# Fitting a helical minibinder to a greasy patch with a polar rim

This site on a DUF2642 domain-containing protein from Bacillales posed a mixed chemical problem. Its strands displayed hydrophobic and aromatic side chains, while the rim offered charges and exposed backbone. A binder had to cover the first without burying the second unpaired.

Target sequence: MKVKENIGKYIKLEISGKKFISGLLVDIGSDIWVVFNGTDYLYIPTVHCQNWQLLKKDEIAEIIFNDEPTPIYNHNEETSLRKTLTSAKGIFTEIYVTSNQALHGYIISIMNNYFVFYSPIYKTMFISLNHLKWLIPYTNNQRPYGLSNANLPVNPSNITFARSYEVQIEKLLGELIVFNIGENENVIGKIQGIKNNFVELIGAKEDPIYINLQHIKTVHMT

Starting 83-residue minibinder: SELLKGLSPRRAYFKVSKAAWVGGAPEEAKKAFREKLRNLPRAEKEKFIAFFKKTLAGLEASGDPRSAEVIELLKEVIAELEQ

Predicted structure:
Amino acid sequence: MKVKENIGKYIKLEISGKKFISGLLVDIGSDIWVVFNGTDYLYIPTVHCQNWQLLKKDEIAEIIFNDEPTPIYNHNEETSLRKTLTSAKGIFTEIYVTSNQALHGYIISIMNNYFVFYSPIYKTMFISLNHLKWLIPYTNNQRPYGLSNANLPVNPSNITFARSYEVQIEKLLGELIVFNIGENENVIGKIQGIKNNFVELIGAKEDPIYINLQHIKTVHMT
Amino acid sequence: SELLKGLSPRRAYFKVSKAAWVGGAPEEAKKAFREKLRNLPRAEKEKFIAFFKKTLAGLEASGDPRSAEVIELLKEVIAELEQ
Repeated sequence: MKVKENIGKYIKLEISGKKFISGLLVDIGSDIWVVFNGTDYLYIPTVHCQNWQLLKKDEIAEIIFNDEPTPIYNHNEETSLRKTLTSAKGIFTEIYVTSNQALHGYIISIMNNYFVFYSPIYKTMFISLNHLKWLIPYTNNQRPYGLSNANLPVNPSNITFARSYEVQIEKLLGELIVFNIGENENVIGKIQGIKNNFVELIGAKEDPIYINLQHIKTVHMT
Repeated sequence: SELLKGLSPRRAYFKVSKAAWVGGAPEEAKKAFREKLRNLPRAEKEKFIAFFKKTLAGLEASGDPRSAEVIELLKEVIAELEQ
């Protein structure tokens, strides 16, 4: 039996990476919180909810409610991160993972511990489920970057994605790749190998760099 | 009523419930909100009932006295929608 005693409260929520979200806590699922900040519904994995406190009256009064988007979950069912990602497929979506940089695009496929995300900027990306901090599906028929649907998500029927993140990264052996949206030069390089939970990259100066797989939050190619 | 004119039922809820949290929702606003819900198709009413019941259960379990007006509003709305 779940206790959902925080639903309906105005909260300030700190999530991983010193990010703060203020709004109305509208639902709690098995592993996700849903917060409406006056503009968007944010779907936040519980593992990234660090702490929260009630907003003061003056903070509540300052929230401006704009035109309300349609939520993507069914209130009659317990929601979850996986159900939310599945429901968001085909919808232009904002995600936040790392590097103080929100990503915009489309969920293509959802695998065991990662999902495939198409960004108009970075193209195909592999996103660790463990590091997803929030998801905002834009249900109001937005046109990202002013692009038409003909210029947006690729549905490659002949591309096979691995079931696990680790194996998907192994498939990129020999490729020049960018981890974590290029947070620094030490996460950009050619994959030489993977052993004992570390990826060996060859950097721009031909120096080997060893990156812990658990800290690889996003992957995209150049 | 001119109150809440042009607002979706969800936005009307957020406006009225916010007022209830910060200093009291006017009775005219609560009445206008109930009128918006009354005219919804059955399928939409059921979605709102589910949302309101989940919210009400959370607020009652919390025991926070600041939510008393919102609790009262939700009880009235649920009862009306289930007629």

The binder met the target mainly through helices 1 and 3. Each trial altered the parent sequence, meaning the best design up to that point. The structures were computed, so every binding effect here is a prediction rather than a measurement.

## Trial 1

The binder was altered by Arg11 to Gln and Lys47 to His, and its predicted grip tightened. Arg11 had formed a salt bridge with target Asp67. Gln11 gave that up but still hydrogen-bonded to the target loop's backbone, now at Asn66 and Asp67. His47 rested against target His75, which the lysine had only grazed. Either could explain the gain, and both were carried forward.

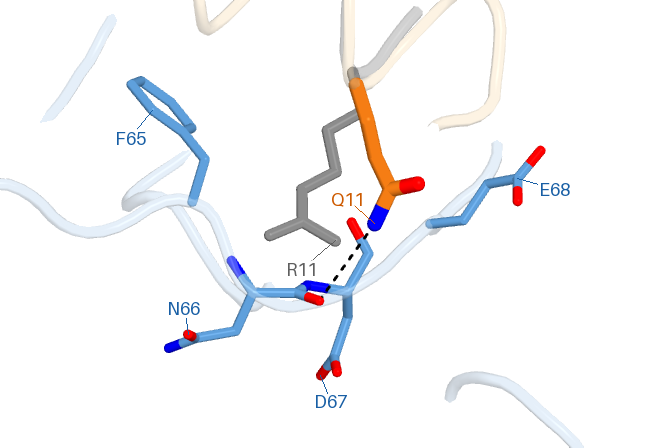
Arg11 to Gln beside target Asn66 and Asp67, with the old side chain gray, the new one orange and target residues blue. The close-ups each come from a single predicted structure, whose polar contacts are dashed; a bond that most other predictions lack is treated as absent in the text.

## Trial 2

Once Trp21 to Tyr and Val22 to Ala were made, the modelled interaction was severely undermined. In the parent sequence, these helix 1 residues together covered target Lys9, Tyr10, Ile60 and Ala61. The variant could not be placed reliably, perhaps because both smaller side chains buried less surface.

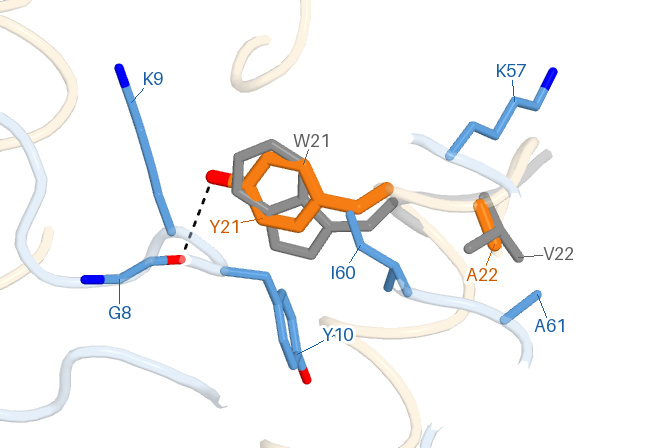
Trp21 to Tyr and Val22 to Ala, near target Lys9, Tyr10 and Ile60.

## Trial 3

For the Ser17 to Arg and Ser62 to Leu variant, predicted affinity fell sharply, and no dependable pose emerged. Ser62 had hydrogen-bonded to target Lys9, which leucine's side chain cannot do. Arginine may also have been too long for the space beside target Tyr10.

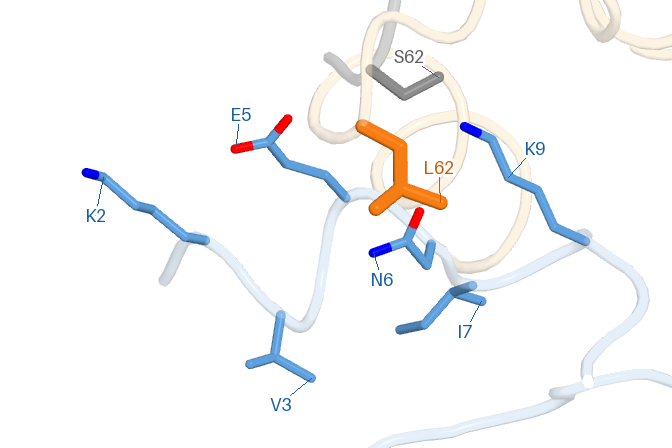
Ser62 to Leu, overlaid on the earlier pose near target Glu5 and Lys9.

## Trial 4

Changing Phe14 to Met and Ala61 to Glu greatly loosened the predicted grip, leaving the binding mode uncertain. Phe14 had occupied the target's hydrophobic patch of Leu24, Phe36, Tyr41 and Phe65, where flexible methionine may fit less well. Glu61 could also have repelled target Glu5, which alanine had touched.

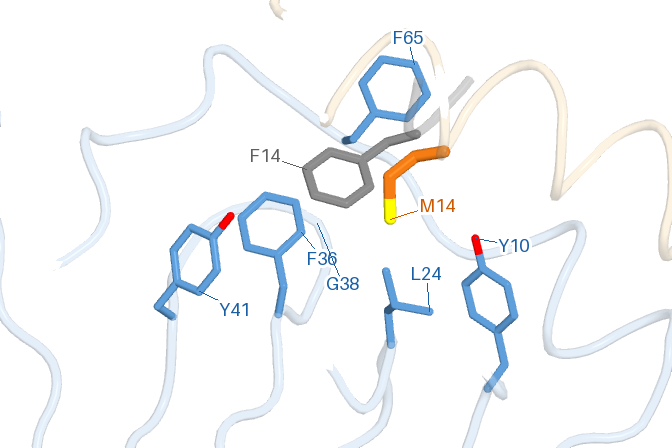
Phe14 to Met among target Leu24, Phe36, Tyr41 and Phe65.

## Trial 5

With Arg10 to Gly and Ser62 to Asp in place, the computed interaction was badly weakened, with no trustworthy pose. Arg10 had made only glancing contacts, but glycine can destabilize a helix. Asp62 brought a negative charge to a position that had touched target Glu5.

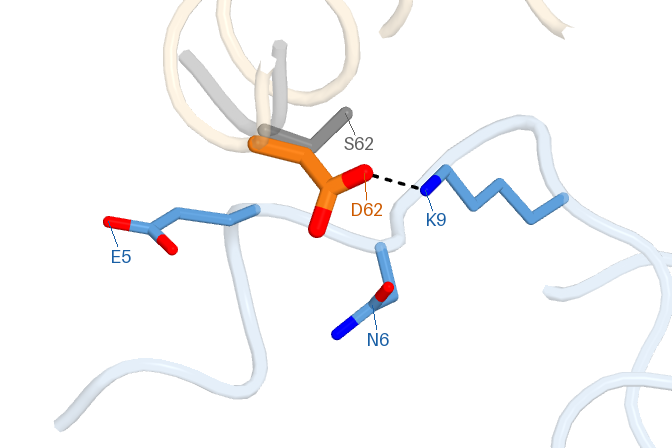
Ser62 to Asp near target Glu5, Asn6 and Lys9.

## Trial 6

For the Trp21 to Tyr and Ala61 to Lys variant, expected affinity dropped steeply, and its placement was unresolved. Lysine might have complemented target Glu5, so suspicion fell on losing tryptophan's broad ring over target Lys9 and Tyr10, although neither substitution was tested alone.

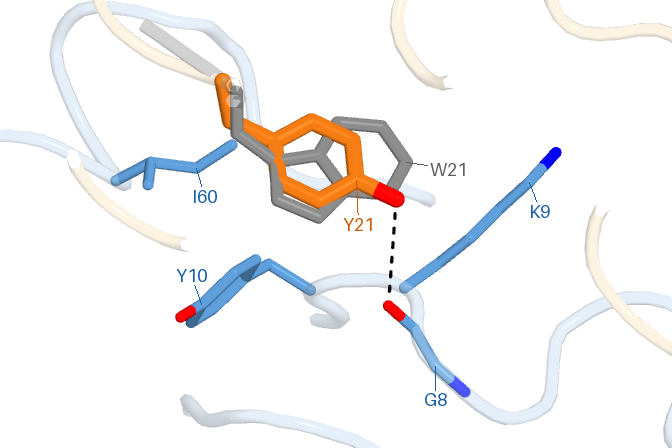
Trp21 to Tyr beside target Lys9, Tyr10 and Ile60.

## Trial 7

The binder was altered by Ser8 to Asp and Phe14 to Asp, and its modelled grip loosened drastically. No reliable complex emerged. Ser8 had hydrogen-bonded to target Glu68, which aspartate would tend to repel, and a carboxylate at position 14 was probably costly to bury in the hydrophobic patch.

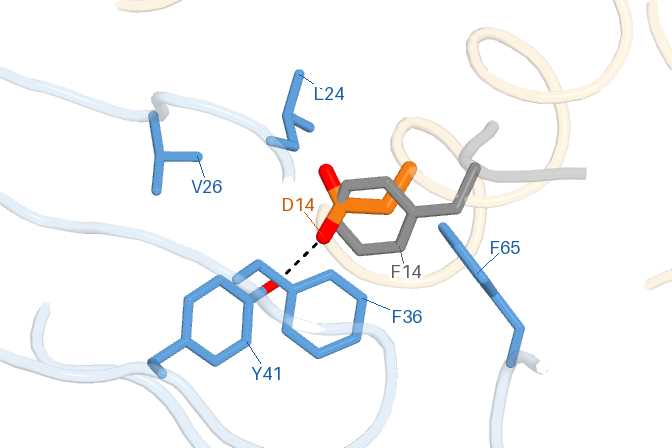
Phe14 to Asp among target Leu24, Val26, Phe36 and Phe65.

## Trial 8

Once Gly58 to Asp and Leu59 to Tyr were made, the predicted interaction was heavily undermined. Gly58 had skimmed target Lys4, Glu5 and Ile7, while Leu59 lay against target Gly8 and Lys9. The variant had no convincing pose, possibly because larger side chains crowded this close approach of helix 3.

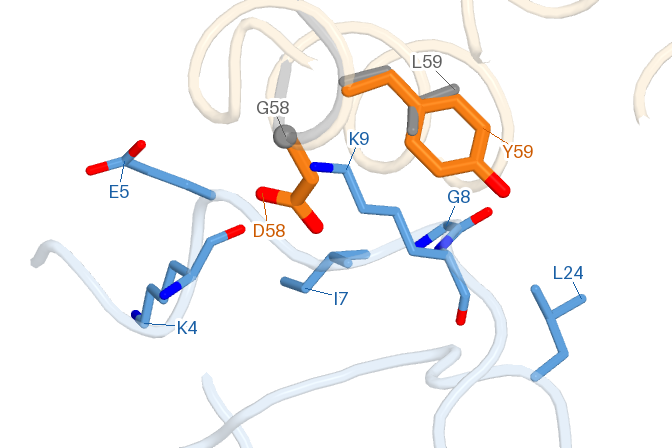
Gly58 to Asp and Leu59 to Tyr, overlaid on the earlier pose near target Glu5, Ile7 and Gly8.

## Trial 9

For the Ser17 to His and Gly58 to Ser variant, predicted affinity rose greatly. Both positions had scarcely reached the target before. His17 now hydrogen-bonded to target Tyr10 and the Gly8 backbone, and Ser58 to the backbone of target Lys4, Glu5 and Ile7. Binder Arg10 also regained a salt bridge with target Glu68. Satisfying polar groups at the rim plausibly drove the gain, and both substitutions joined the parent sequence.

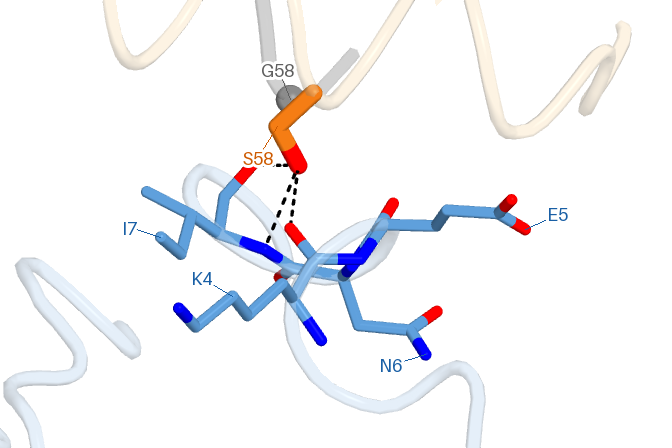
Gly58 to Ser beside target Lys4, Glu5, Asn6 and Ile7.

## Trial 10

Changing Arg10 to Gly and Phe14 to Tyr left the computed grip far looser and the pose undetermined. Glycine could not keep the salt bridge with target Glu68, and tyrosine's hydroxyl may have lacked room or a partner in the hydrophobic patch.

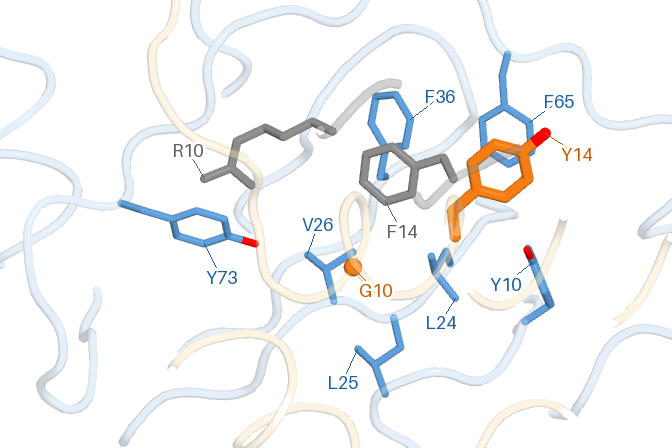
Arg10 to Gly and Phe14 to Tyr, overlaid on the earlier pose near target Leu24, Val26 and Phe36.

## Trial 11

After Lys18 to Ala and Ser58 to Asp, the modelled interaction deteriorated sharply, with no credible pose. Lys18 had lain along target Ile60 and Phe65 while hydrogen-bonding to the backbone of target Ala61 and Ile63, beyond alanine's reach. Aspartate's carboxylate, unlike serine's hydroxyl, could not donate hydrogen bonds to backbone carbonyls.

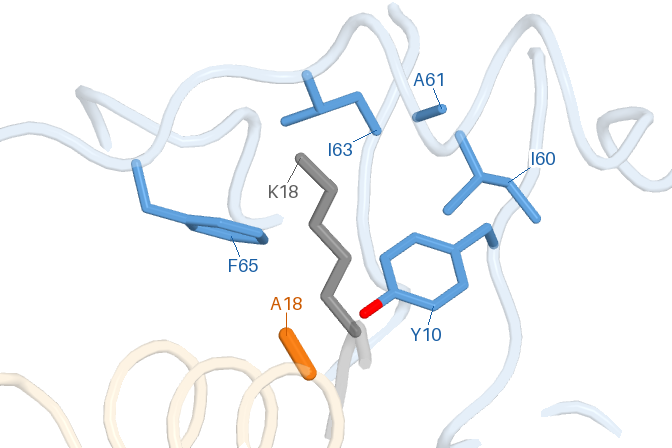
Lys18 to Ala, overlaid on the earlier pose near target Ile60, Ala61, Ile63 and Phe65.

## Trial 12

For the Arg10 to Leu and Thr55 to Ser variant, expected affinity fell a long way. Leu10 touched target Tyr41 but lost arginine's contacts with target Glu68 and Pro71. Position 55 hardly met the target in either form, making the lost salt bridge a likelier cause.

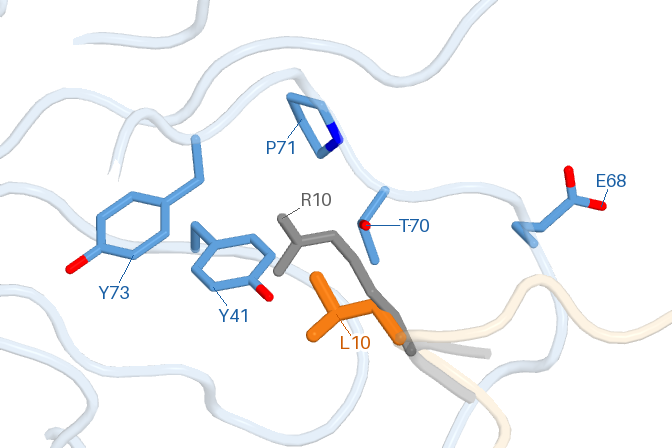
Arg10 to Leu near target Tyr41, Glu68 and Pro71.

## Trial 13

The binder was altered by Arg10 to Met and Trp21 to Leu, and its predicted grip loosened. The pose shifted, with Met10 trading the salt bridge for contact with target Val26, Phe36 and Tyr41. Leu21 kept target Tyr10 but lost Lys9. The new hydrophobic contacts may have partly offset these losses.

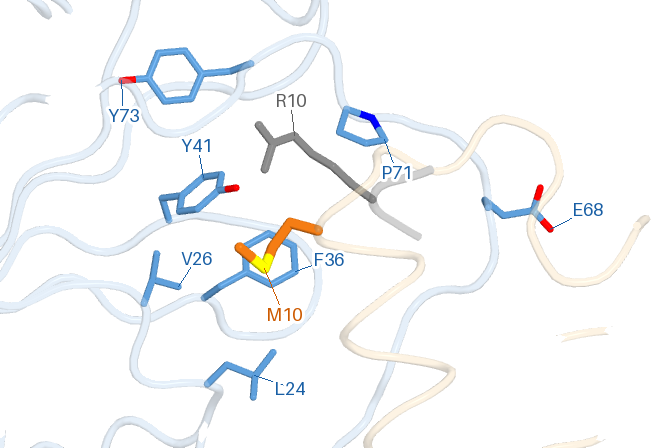
Arg10 to Met near target Val26, Phe36, Tyr41 and Glu68.

## Trial 14

Once Val22 to Thr and Ala50 to Arg were made, the predicted interaction was strengthened. Thr22, similar in shape to valine, kept target Ile60 and added contact with target Lys57, including a hydrogen bond from the binder's backbone. Arg50 hydrogen-bonded to target Asn76, which alanine had only brushed. Either addition may have helped, and both were kept.

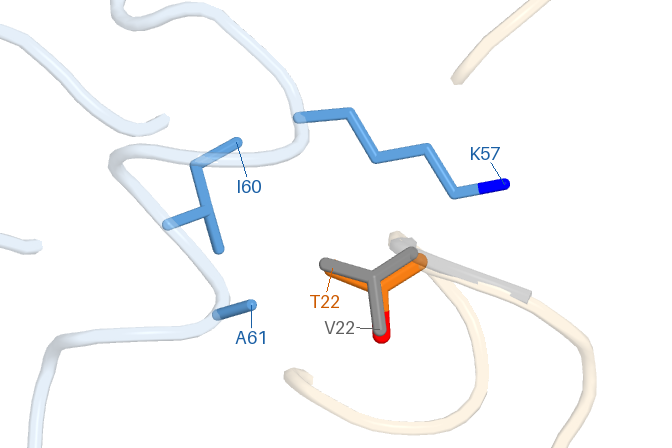
Val22 to Thr beside target Lys57, Ile60 and Ala61.

## Trial 15

For the Lys18 to Met and Phe51 to Leu variant, computed affinity fell steeply. Met18 still touched target Ile60 and Phe65 but lost lysine's hydrogen bonds, while binder Arg10 lost its salt bridge and Arg50 its hydrogen bond. Position 51 stayed marginal to the interface, suggesting that lysine's amine mattered.

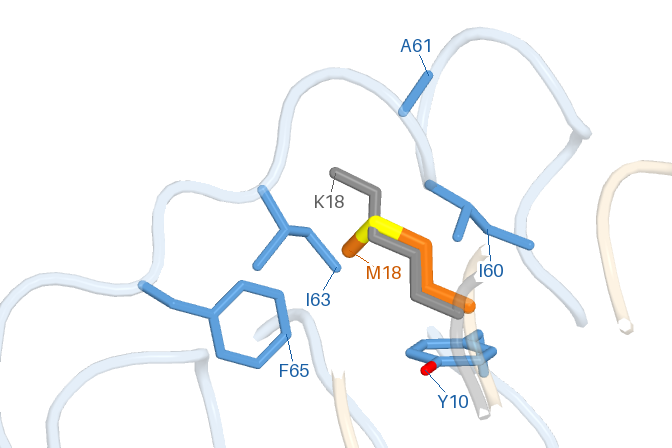
Lys18 to Met among target Ile60, Ala61, Ile63 and Phe65.

## Trial 16

Changing Gln11 to Tyr and Asp64 to Asn greatly loosened the modelled grip, and the binder found no reliable position. Gln11 had hydrogen-bonded to the backbone of target Asn66, where a bulky ring may not fit. Neutral Asn64 could not preserve aspartate's salt bridge with target Lys9.

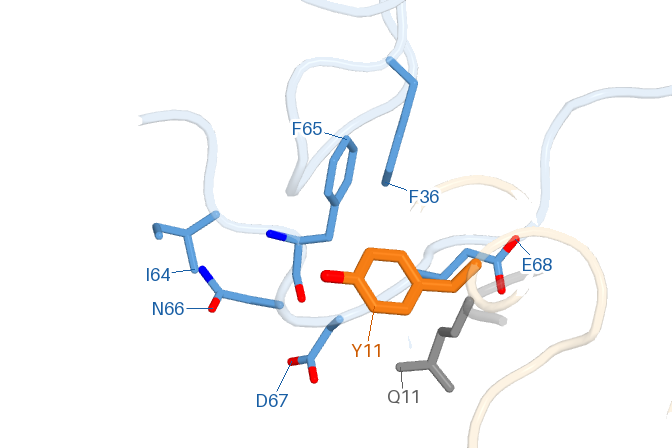
Gln11 to Tyr, overlaid on the earlier pose near target Asn66, Asp67 and Glu68.

## What this target wants

The best design came from trial 14 and was predicted to bind far better than the start. It carried Arg11 to Gln, Ser17 to His, Val22 to Thr, Lys47 to His, Ala50 to Arg and Gly58 to Ser.

Final sequence: SELLKGLSPRQAYFKVHKAAWTGGAPEEAKKAFREKLRNLPRAEKEHFIRFFKKTLASLEASGDPRSAEVIELLKEVIAELEQ

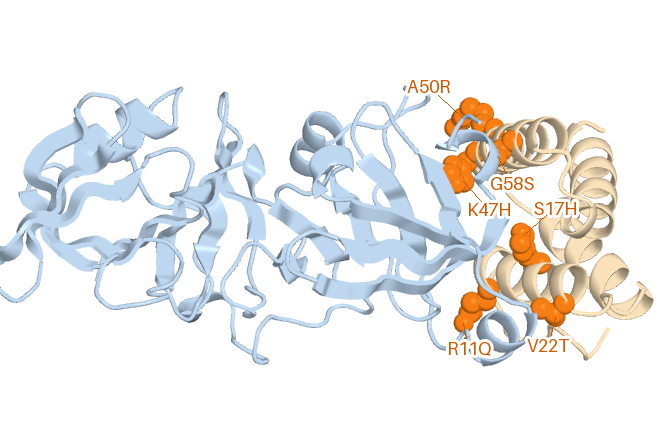
The final complex, with the target pale blue, the binder pale orange and side chains that differ from the start as orange spheres.

Because substitutions came in pairs, each position's role remains an inference. On helix 1, the predictions favored Phe14 in the hydrophobic patch and a broad Trp21 over target Lys9 and Tyr10. Around these, they favored Arg10 paired with target Glu68, hydrogen-bond donors to the target backbone at Gln11, His17 and Lys18, and a branched Thr22.

Along helix 3 and the adjoining loop, they favored small hydroxyl side chains at Ser58 and Ser62, His47 and Arg50 reaching target Tyr73 and Asn76, and Asp64 paired with target Lys9. They argued against replacing Phe14, shrinking Trp21, removing the positive charge at positions 10 or 18, and placing acids near target Glu5.